# Fitting a nanobody to an HMA domain

The starting design is a nanobody modelled against an HMA domain-containing protein from Gemmatimonadota, where it sits mainly on the target's strands.

Target sequence: MAEPKECGCHVRPLEPKAVPPDRATVTACLAVWGMGCPNCATRVRNALVGLQGVAATYVSLAPPIASVRYDPASVTESDLIAAVAGAAAGTSHEYWARILL

Starting nanobody: EVQLVESGGGLVQPGGSLRLSCAASGRTSSVRLVGWFRQAPGKGRELVASIDTSSGDTYYPDSVEGRFTISRDNAKRMVYLQMNSLRAEDTAVYYCAALEILEDGEPRIYWGQGTQVTVSS

Structure prediction before any mutation:
């Protein structure tokens, strides 16, 4: 069933999972490529926030960056990069990321 | 608050060089990352260089690596982008950006007004 682009593309933000504040001690900032619309930014955010050990995620479309606060014992930088790439699954988009700090 | 002012843009032939400057003022002590973005007509802003203010680590995407160099002079609160071996596809407005990470992980980004770089024969 085909839906209008805005209705079919709309992605609802997920809530972060509970992570103890003293465990989520690292914030990473990533450059992100491939996001072309606000739904892309929400898709990337949801993929990151869905990782076990991520306490907060902020994704901007302009400029295309993500900030992730996480537990380094649970989540690696490779996990963050893979989550961004995986957020495009089932779409015509392709996303990728690099760690900046 | 952080204020950024870019300078050094202009018209250059392919293969030429330019050096962009970014003067920072205001409360710069909490800035975690400084970088340069560019925006070509009809496209989004693209990161072309960044420097971590704590570690000094730099990053360049493949499209500019080996040709562009970011550097800084902390005493003068200046950040520079040396651009060598310029190509037509480097034509864009270049923006200096400074990134602050708030306590909750929220990024706050400060932008200059941009400087035009045009690479054309």
């Amino acid at each position: 069933m085909a839906e209008p682009k805005e209705c079919g593309c709309h992605v609802r933000p997920l809530e972060p999972k509970a992570v103890p504040p003293d465990r989520a001690t690292v914030t990473a900032c990533l450059a992100v490529w491939g996001m072309g619309c606000p739904n892309c930014a929400t898709r990337v955010r949801n993929a990151l926030v869905g990782l076990q050990g991520v306490a907060a995620t902020y994704v901007s479309l302009a400029p295309p960056i993500a900030s992730v606060r996480y537990d380094p014992a649970s989540v690696t930088e490779s996990d963050l990069i893979a989550a961004v790439a995986g957020a495009a699954a089932g779409t015509s988009h392709e996303y990728w990321a690099r760690i900046l700090l | 608050e952080v204020q950024l002012v870019e300078s050094g843009g202009g018209l250059v032939q392919p293969g030429g060089s330019l050096r962009l400057s970014c003067a920072a003022s205001g409360r710069t002590s909490s800035v975690r990352l400084v970088g340069w973005f560019r925006q070509a007509p009809g496209k989004g802003r693209e990161l072309v260089a960044s420097i971590d203010t704590s570690s000094g680590d730099t990053y360049y995407p493949d499209s500019v690596e080996g040709r562009f160099t970011i550097s800084r002079d902390n005493a003068k609160r200046m950040v520079y982008l040396q651009m060598n071996s310029l190509r037509a596809e480097d034509t864009a407005v270049y923006y200096c950006a400074a990134l602050e990470i708030l306590e909750d992980g929220e990024p706050r980004i400060y932008w200059g007004q941009g400087t035009q770089v045009t690479v054309s024969s």

All structures and binding effects here come from computer prediction, not laboratory measurement. Numbering is sequential along each chain, with no antibody scheme, and residues are the nanobody's unless marked as the target's.

CDR1 residues R32 and L33 lie against target L101, while L33 and framework L47 meet target L100. In CDR2, Y59 rests on target W33, R98 and L100. CDR3 stretches across target T27, C29, Y58, I65 and S67, and its I109 joins framework F37 and W111 around P63 in a target loop.

Each candidate adds mutations to the parent, the best design up to that point.

## I101F

Problem: Would the I101F candidate be preferred over the parent for engaging the target?

Solution: No, the parent is predicted to bind better. In CDR3, I101 rests against target T27, whereas the phenylalanine candidate cannot be placed reliably. Both side chains are hydrophobic, so the broad, flat ring may simply be a poorer shape for this spot.

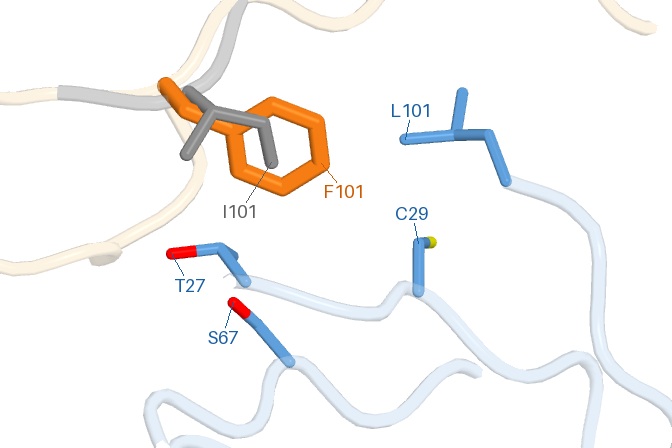
I101F beside target T27, C29, S67 and L101, with the old side chain gray, the new one orange and target residues blue. Only one of the repeated predictions is pictured each time, with dashes for its possible hydrogen bonds; the text goes by what most predictions agree on, which may be fewer bonds.

## S50F

Problem: How does binding shift, if at all, with S50F?

Solution: Predicted binding shifts sharply downward. The small S50 of CDR2 only grazes target L100, and with phenylalanine no dependable binding arrangement emerges. A ring might suit a leucine neighbor chemically, but there is probably too little room.

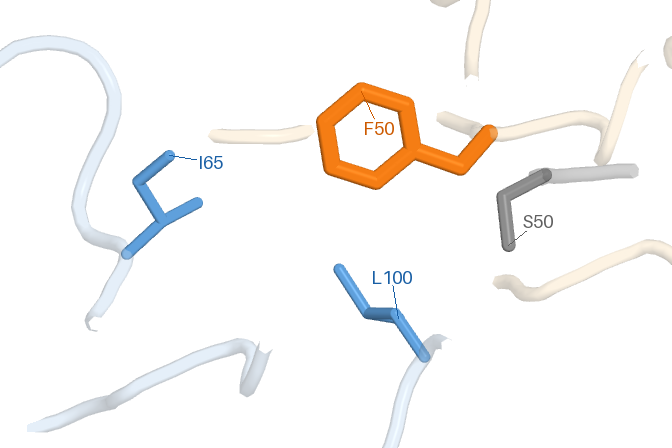
S50F with target I65 and L100.

## Y59R and G105N

Problem: Relative to the parent, would Y59R with G105N be expected to raise or lower binding?

Solution: Lower it, most likely. In the parent, Y59 covers target W33, R98 and L100, and G105 in CDR3 makes a backbone hydrogen bond to target S67. The candidate's position is uncertain. Trading an aromatic ring for a positive charge near target R98 could be costly, but neither mutation is tested alone.

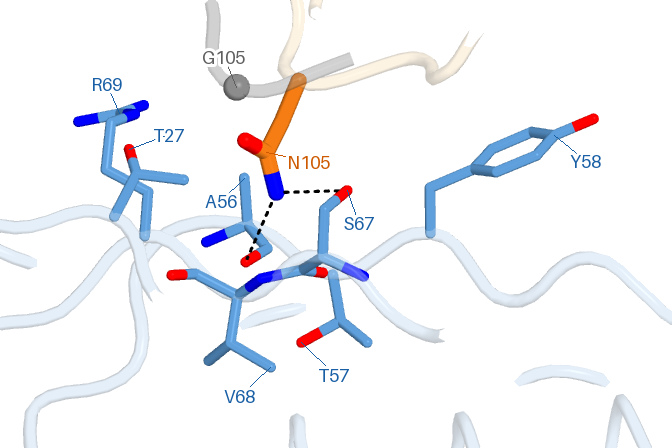
G105N among target residues including Y58, S67 and R69.

## I101H

Problem: Would the I101H candidate engage the target better than the parent?

Solution: No, the parent is predicted to bind far better. The contact of I101 with target T27 gives way to an unresolved arrangement. Both rings tried here fare poorly, the more polar one especially, which suggests a preference for a branched, nonpolar side chain.

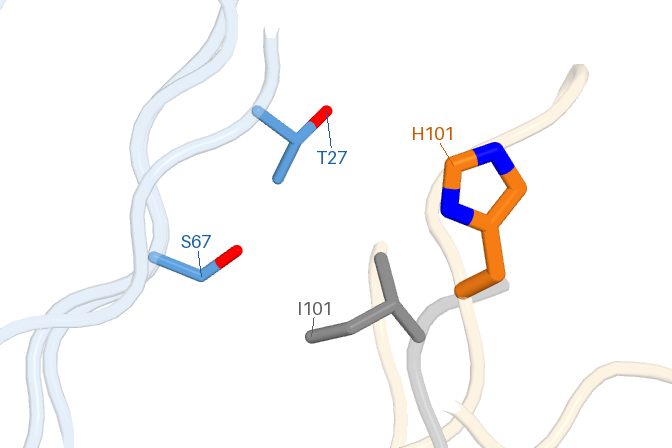
I101H with target T27 and S67.

## L99I

Problem: Which way, if either, does L99I shift binding?

Solution: It shifts upward in the prediction. In CDR3, L99 leans on target C29, while I99 meets target I65 instead. Isoleucine keeps the same size and oily character but branches nearer the backbone, which may fit this hydrophobic patch better. L99I is carried forward.

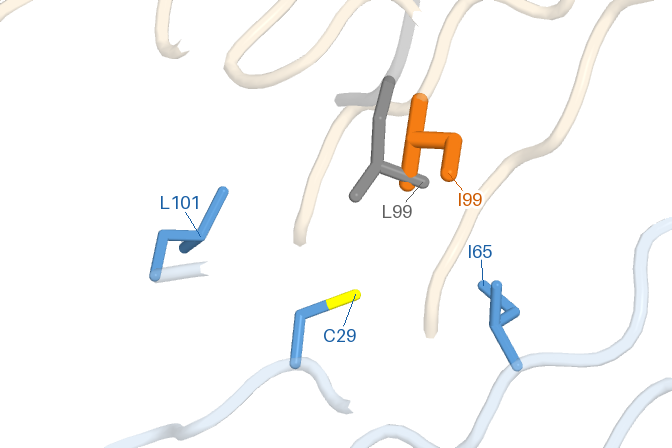
L99I with target C29, I65 and L101.

## D52N

Problem: Would D52N be expected to raise or lower binding relative to the parent?

Solution: Raise it, most likely. D52 in CDR2 brushes target L101, and N52 brushes target L100 as well. Such faint contacts explain little, though a neutral amide may sit more comfortably than a negative charge beside leucines. D52N joins L99I in the parent.

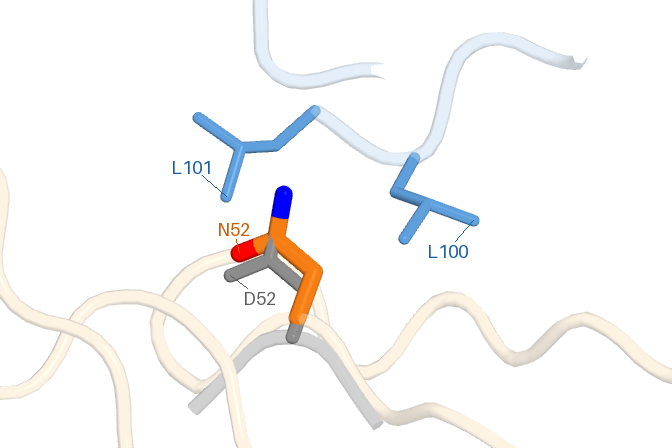
D52N with target L100 and L101.

## L33F and G105E

Problem: Would the candidate carrying L33F and G105E be preferred over the parent?

Solution: No, its predicted binding is much weaker. The parent has L33 against target L100 and L101, and G105 bonded through the backbone to target S67; the candidate has no trustworthy placement. The larger ring could crowd the target's leucines, or the new charge could be unwelcome, and the two effects cannot be separated.

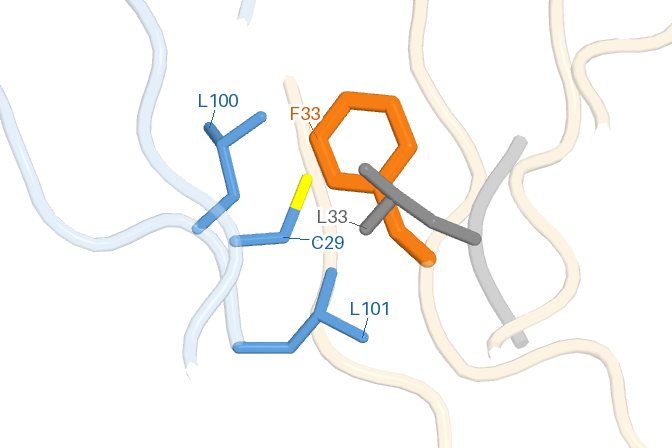
L33F with target C29, L100 and L101.

## L33G and G105N

Problem: What shift in binding, if any, follows L33G with G105N?

Solution: A steep downward one is predicted. Glycine removes the side chain that meets target L100 and L101, while asparagine changes the residue bonded to target S67. The complex is too uncertain to read. Lost hydrophobic contact is a plausible cause, but G105N also appears in an earlier weaker candidate and may contribute.

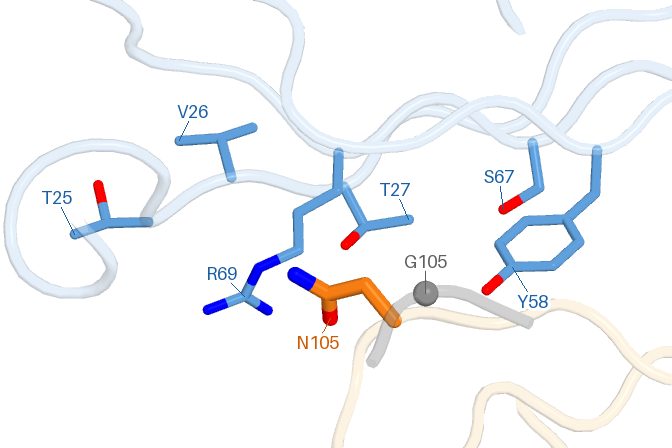
G105N, with the candidate overlaid on the parent's pose, near target T27, Y58, S67 and R69.

## G105I

Problem: Compared with the parent, should G105I raise or lower binding?

Solution: Neither; it would likely leave binding about unchanged. I105 keeps the backbone hydrogen bond to target S67 and adds contact with target A56, T57, Y58, S67, V68 and R69. Meanwhile, E106 takes over from D104 in hydrogen bonding to target Y58. The position evidently has room for a side chain, yet the extra contact brings no predicted gain. The parent keeps G105.

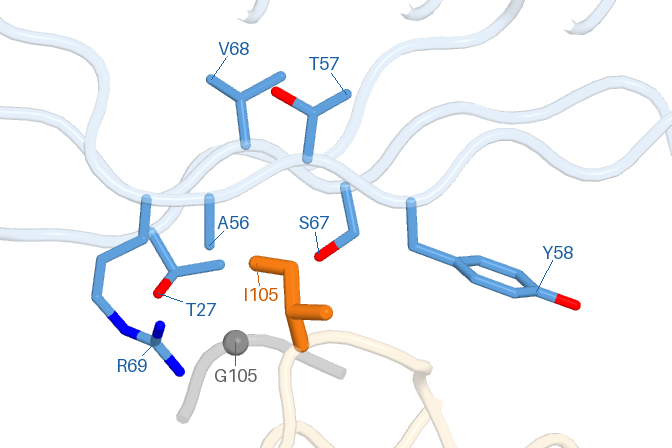
G105I among target A56, T57, Y58, S67, V68 and R69.

## D104V

Problem: Would the D104V candidate be favored over the parent?

Solution: No, the parent is expected to bind far better. D104 in CDR3 hydrogen bonds to target Y58, but V104 makes no lasting contact, and the backbone bond from G105 to target S67 disappears too. A polar side chain here may help hold this stretch of loop against the target.

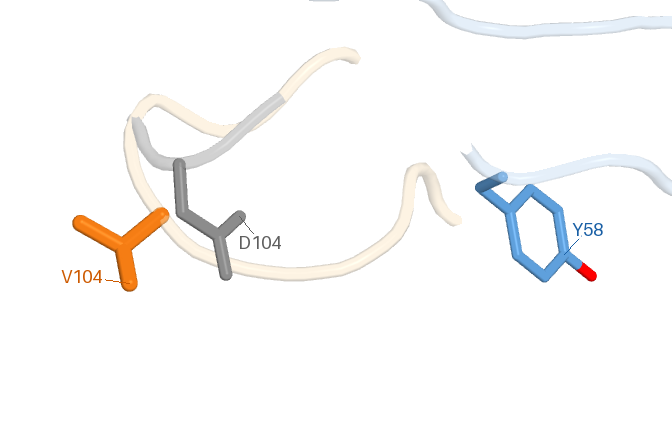
D104V with target Y58.

## I109V

Problem: How does I109V shift binding, if at all?

Solution: Predicted binding does not noticeably shift. I109 reaches target P63 and I65, while valine, one carbon smaller, retains only target P63. The reach from this position to target I65 therefore seems dispensable. The parent keeps I109.

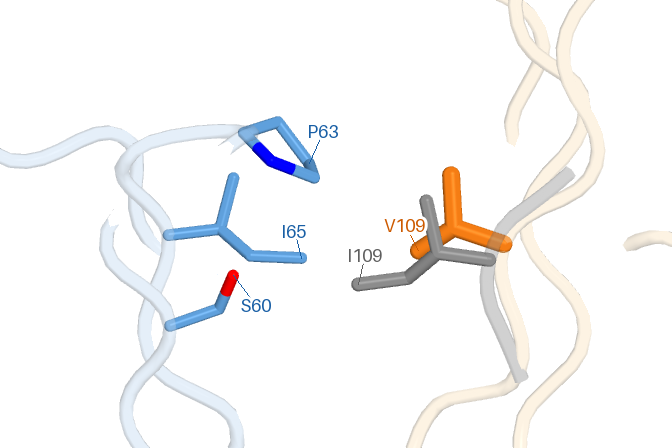
I109V with target S60, P63 and I65.

## S50D

Problem: Is S50D expected to raise or lower binding against the parent?

Solution: Lower it greatly, most likely. S50 lightly touches target L100, and the aspartate candidate finds no convincing position, despite the positive target R98 nearby. Together with S50F, this suggests a confined spot that tolerates neither bulk nor a negative charge.

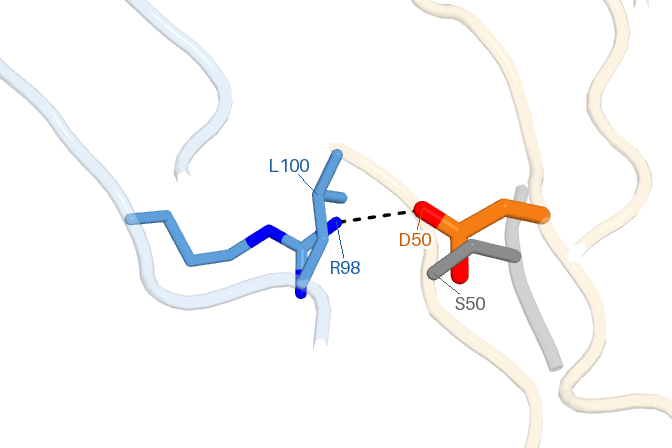
S50D with target R98 and L100.

## I99Y

Problem: Would the I99Y candidate be preferred for engaging the target?

Solution: No, the prediction strongly favors the parent. There, I99 now only skims target I65, yet with tyrosine the nanobody cannot be placed with confidence. Leucine and isoleucine both fit, so the large ring and its hydroxyl probably overfill a space suited to aliphatic side chains.

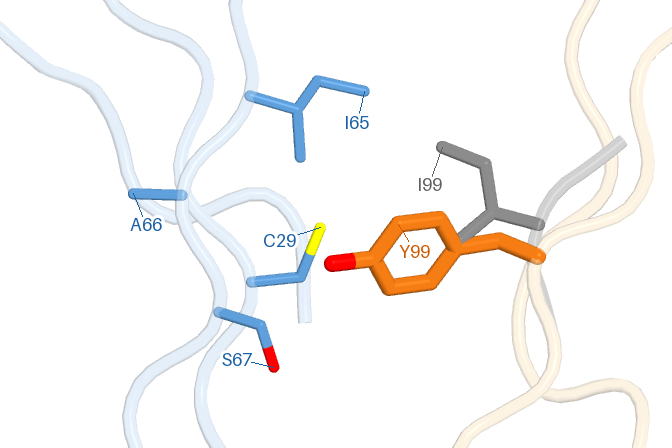
I99Y with target C29, I65, A66 and S67.

## R32Y

Problem: Does binding shift with R32Y, and in which direction?

Solution: It shifts far downward in the model. R32 lies along target L101, while the tyrosine candidate has no well-defined arrangement. Arginine's flexible chain may follow that surface better than a rigid ring, although the lost charge could also matter.

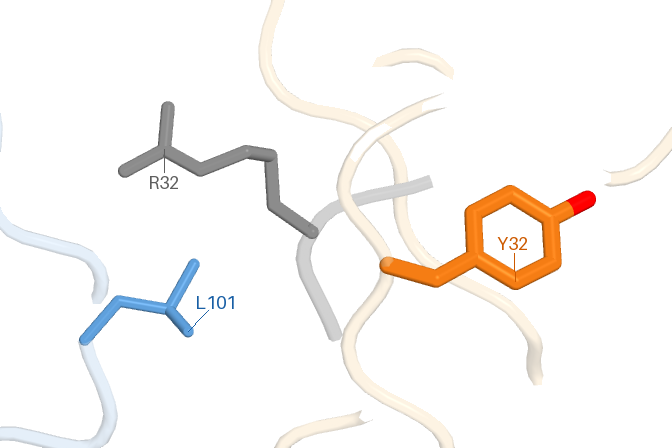
R32Y with target L101.

## V34M and D104T

Problem: Relative to the parent, would V34M with D104T be expected to raise or lower binding?

Solution: Raise it, most likely. Position 34 in CDR1 makes no sustained target contact as either residue. At 104, aspartate's hydrogen bond to target Y58 is replaced by a backbone hydrogen bond between T104 and target R69. Threonine resembles valine in shape but stays polar, which might explain the contrast with D104V. However, M34 could act from within the nanobody, so neither mutation earns sole credit. Both are carried forward.

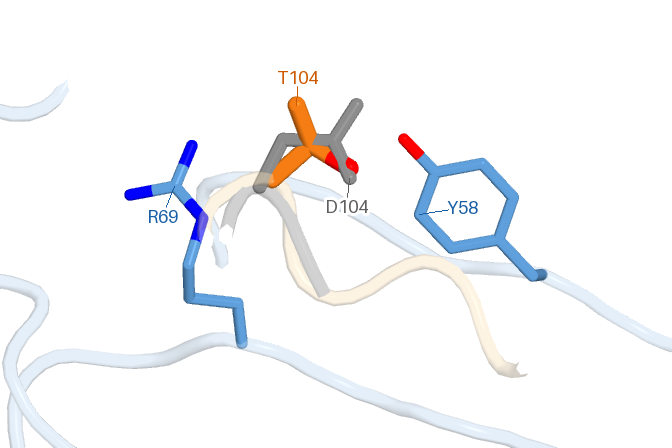
D104T with target Y58 and R69.

## N52Y and P107A

Problem: Would the candidate with N52Y and P107A be preferred over the parent?

Solution: No, the parent is predicted to bind much better. Its N52 grazes target L100 and L101, and its CDR3 residue P107 sits against target Y58 and S67. The candidate's placement is unreliable. Tyrosine may crowd the target's leucines, or alanine may sacrifice proline's contact and stiffness; either could account for the drop.

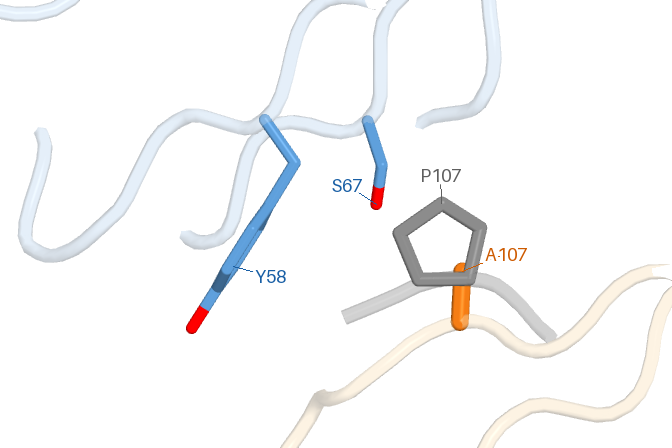
P107A, with the candidate overlaid on the parent's pose, beside target Y58 and S67.

## The resulting design

The best design carries V34M, D52N, L99I and D104T. It is predicted to bind far better than the starting nanobody, with moderate confidence in the modelled interface.

Final nanobody: EVQLVESGGGLVQPGGSLRLSCAASGRTSSVRLMGWFRQAPGKGRELVASINTSSGDTYYPDSVEGRFTISRDNAKRMVYLQMNSLRAEDTAVYYCAAIEILETGEPRIYWGQGTQVTVSS

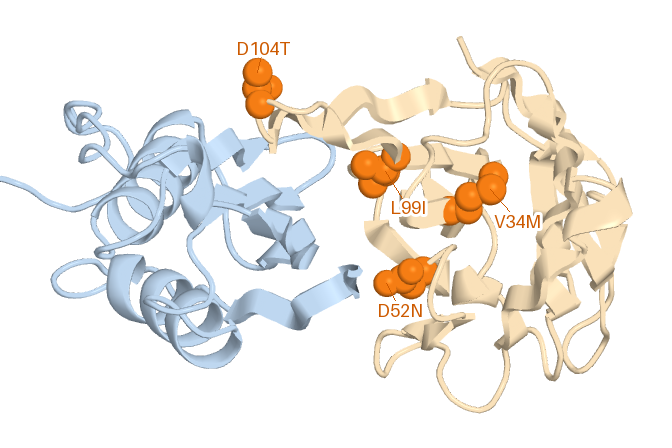
The whole final complex, with the target pale blue, the nanobody pale orange and side chains that differ from the start as orange spheres.

## What the target wants

Around target L100 and L101, the predictions favor keeping R32, L33, L47 and Y59, with a small serine at 50 and neutral asparagine over aspartate at 52. Support for L33 and Y59 comes from their contacts and from paired mutations only.

In CDR3, they favor branched, nonpolar side chains: I101 against target T27 and I99 near target I65. Position 109 accepts isoleucine or valine at target P63, alongside the untested F37 and W111.

At the other end of this loop, the favored arrangement has backbone hydrogen bonds from T104 to target R69 and from G105 to target S67, with E106 and P107 against target Y58. Position 104 appears to need a polar side chain, with threonine tested only alongside M34, while 105 accepts glycine or isoleucine.

The predictions argue against the aromatic rings tried at 32, 50, 99 and 101, a negative charge at 50, and valine at 104. Their gains come with modest changes in shape and charge, while added bulk in the contact surface is usually costly.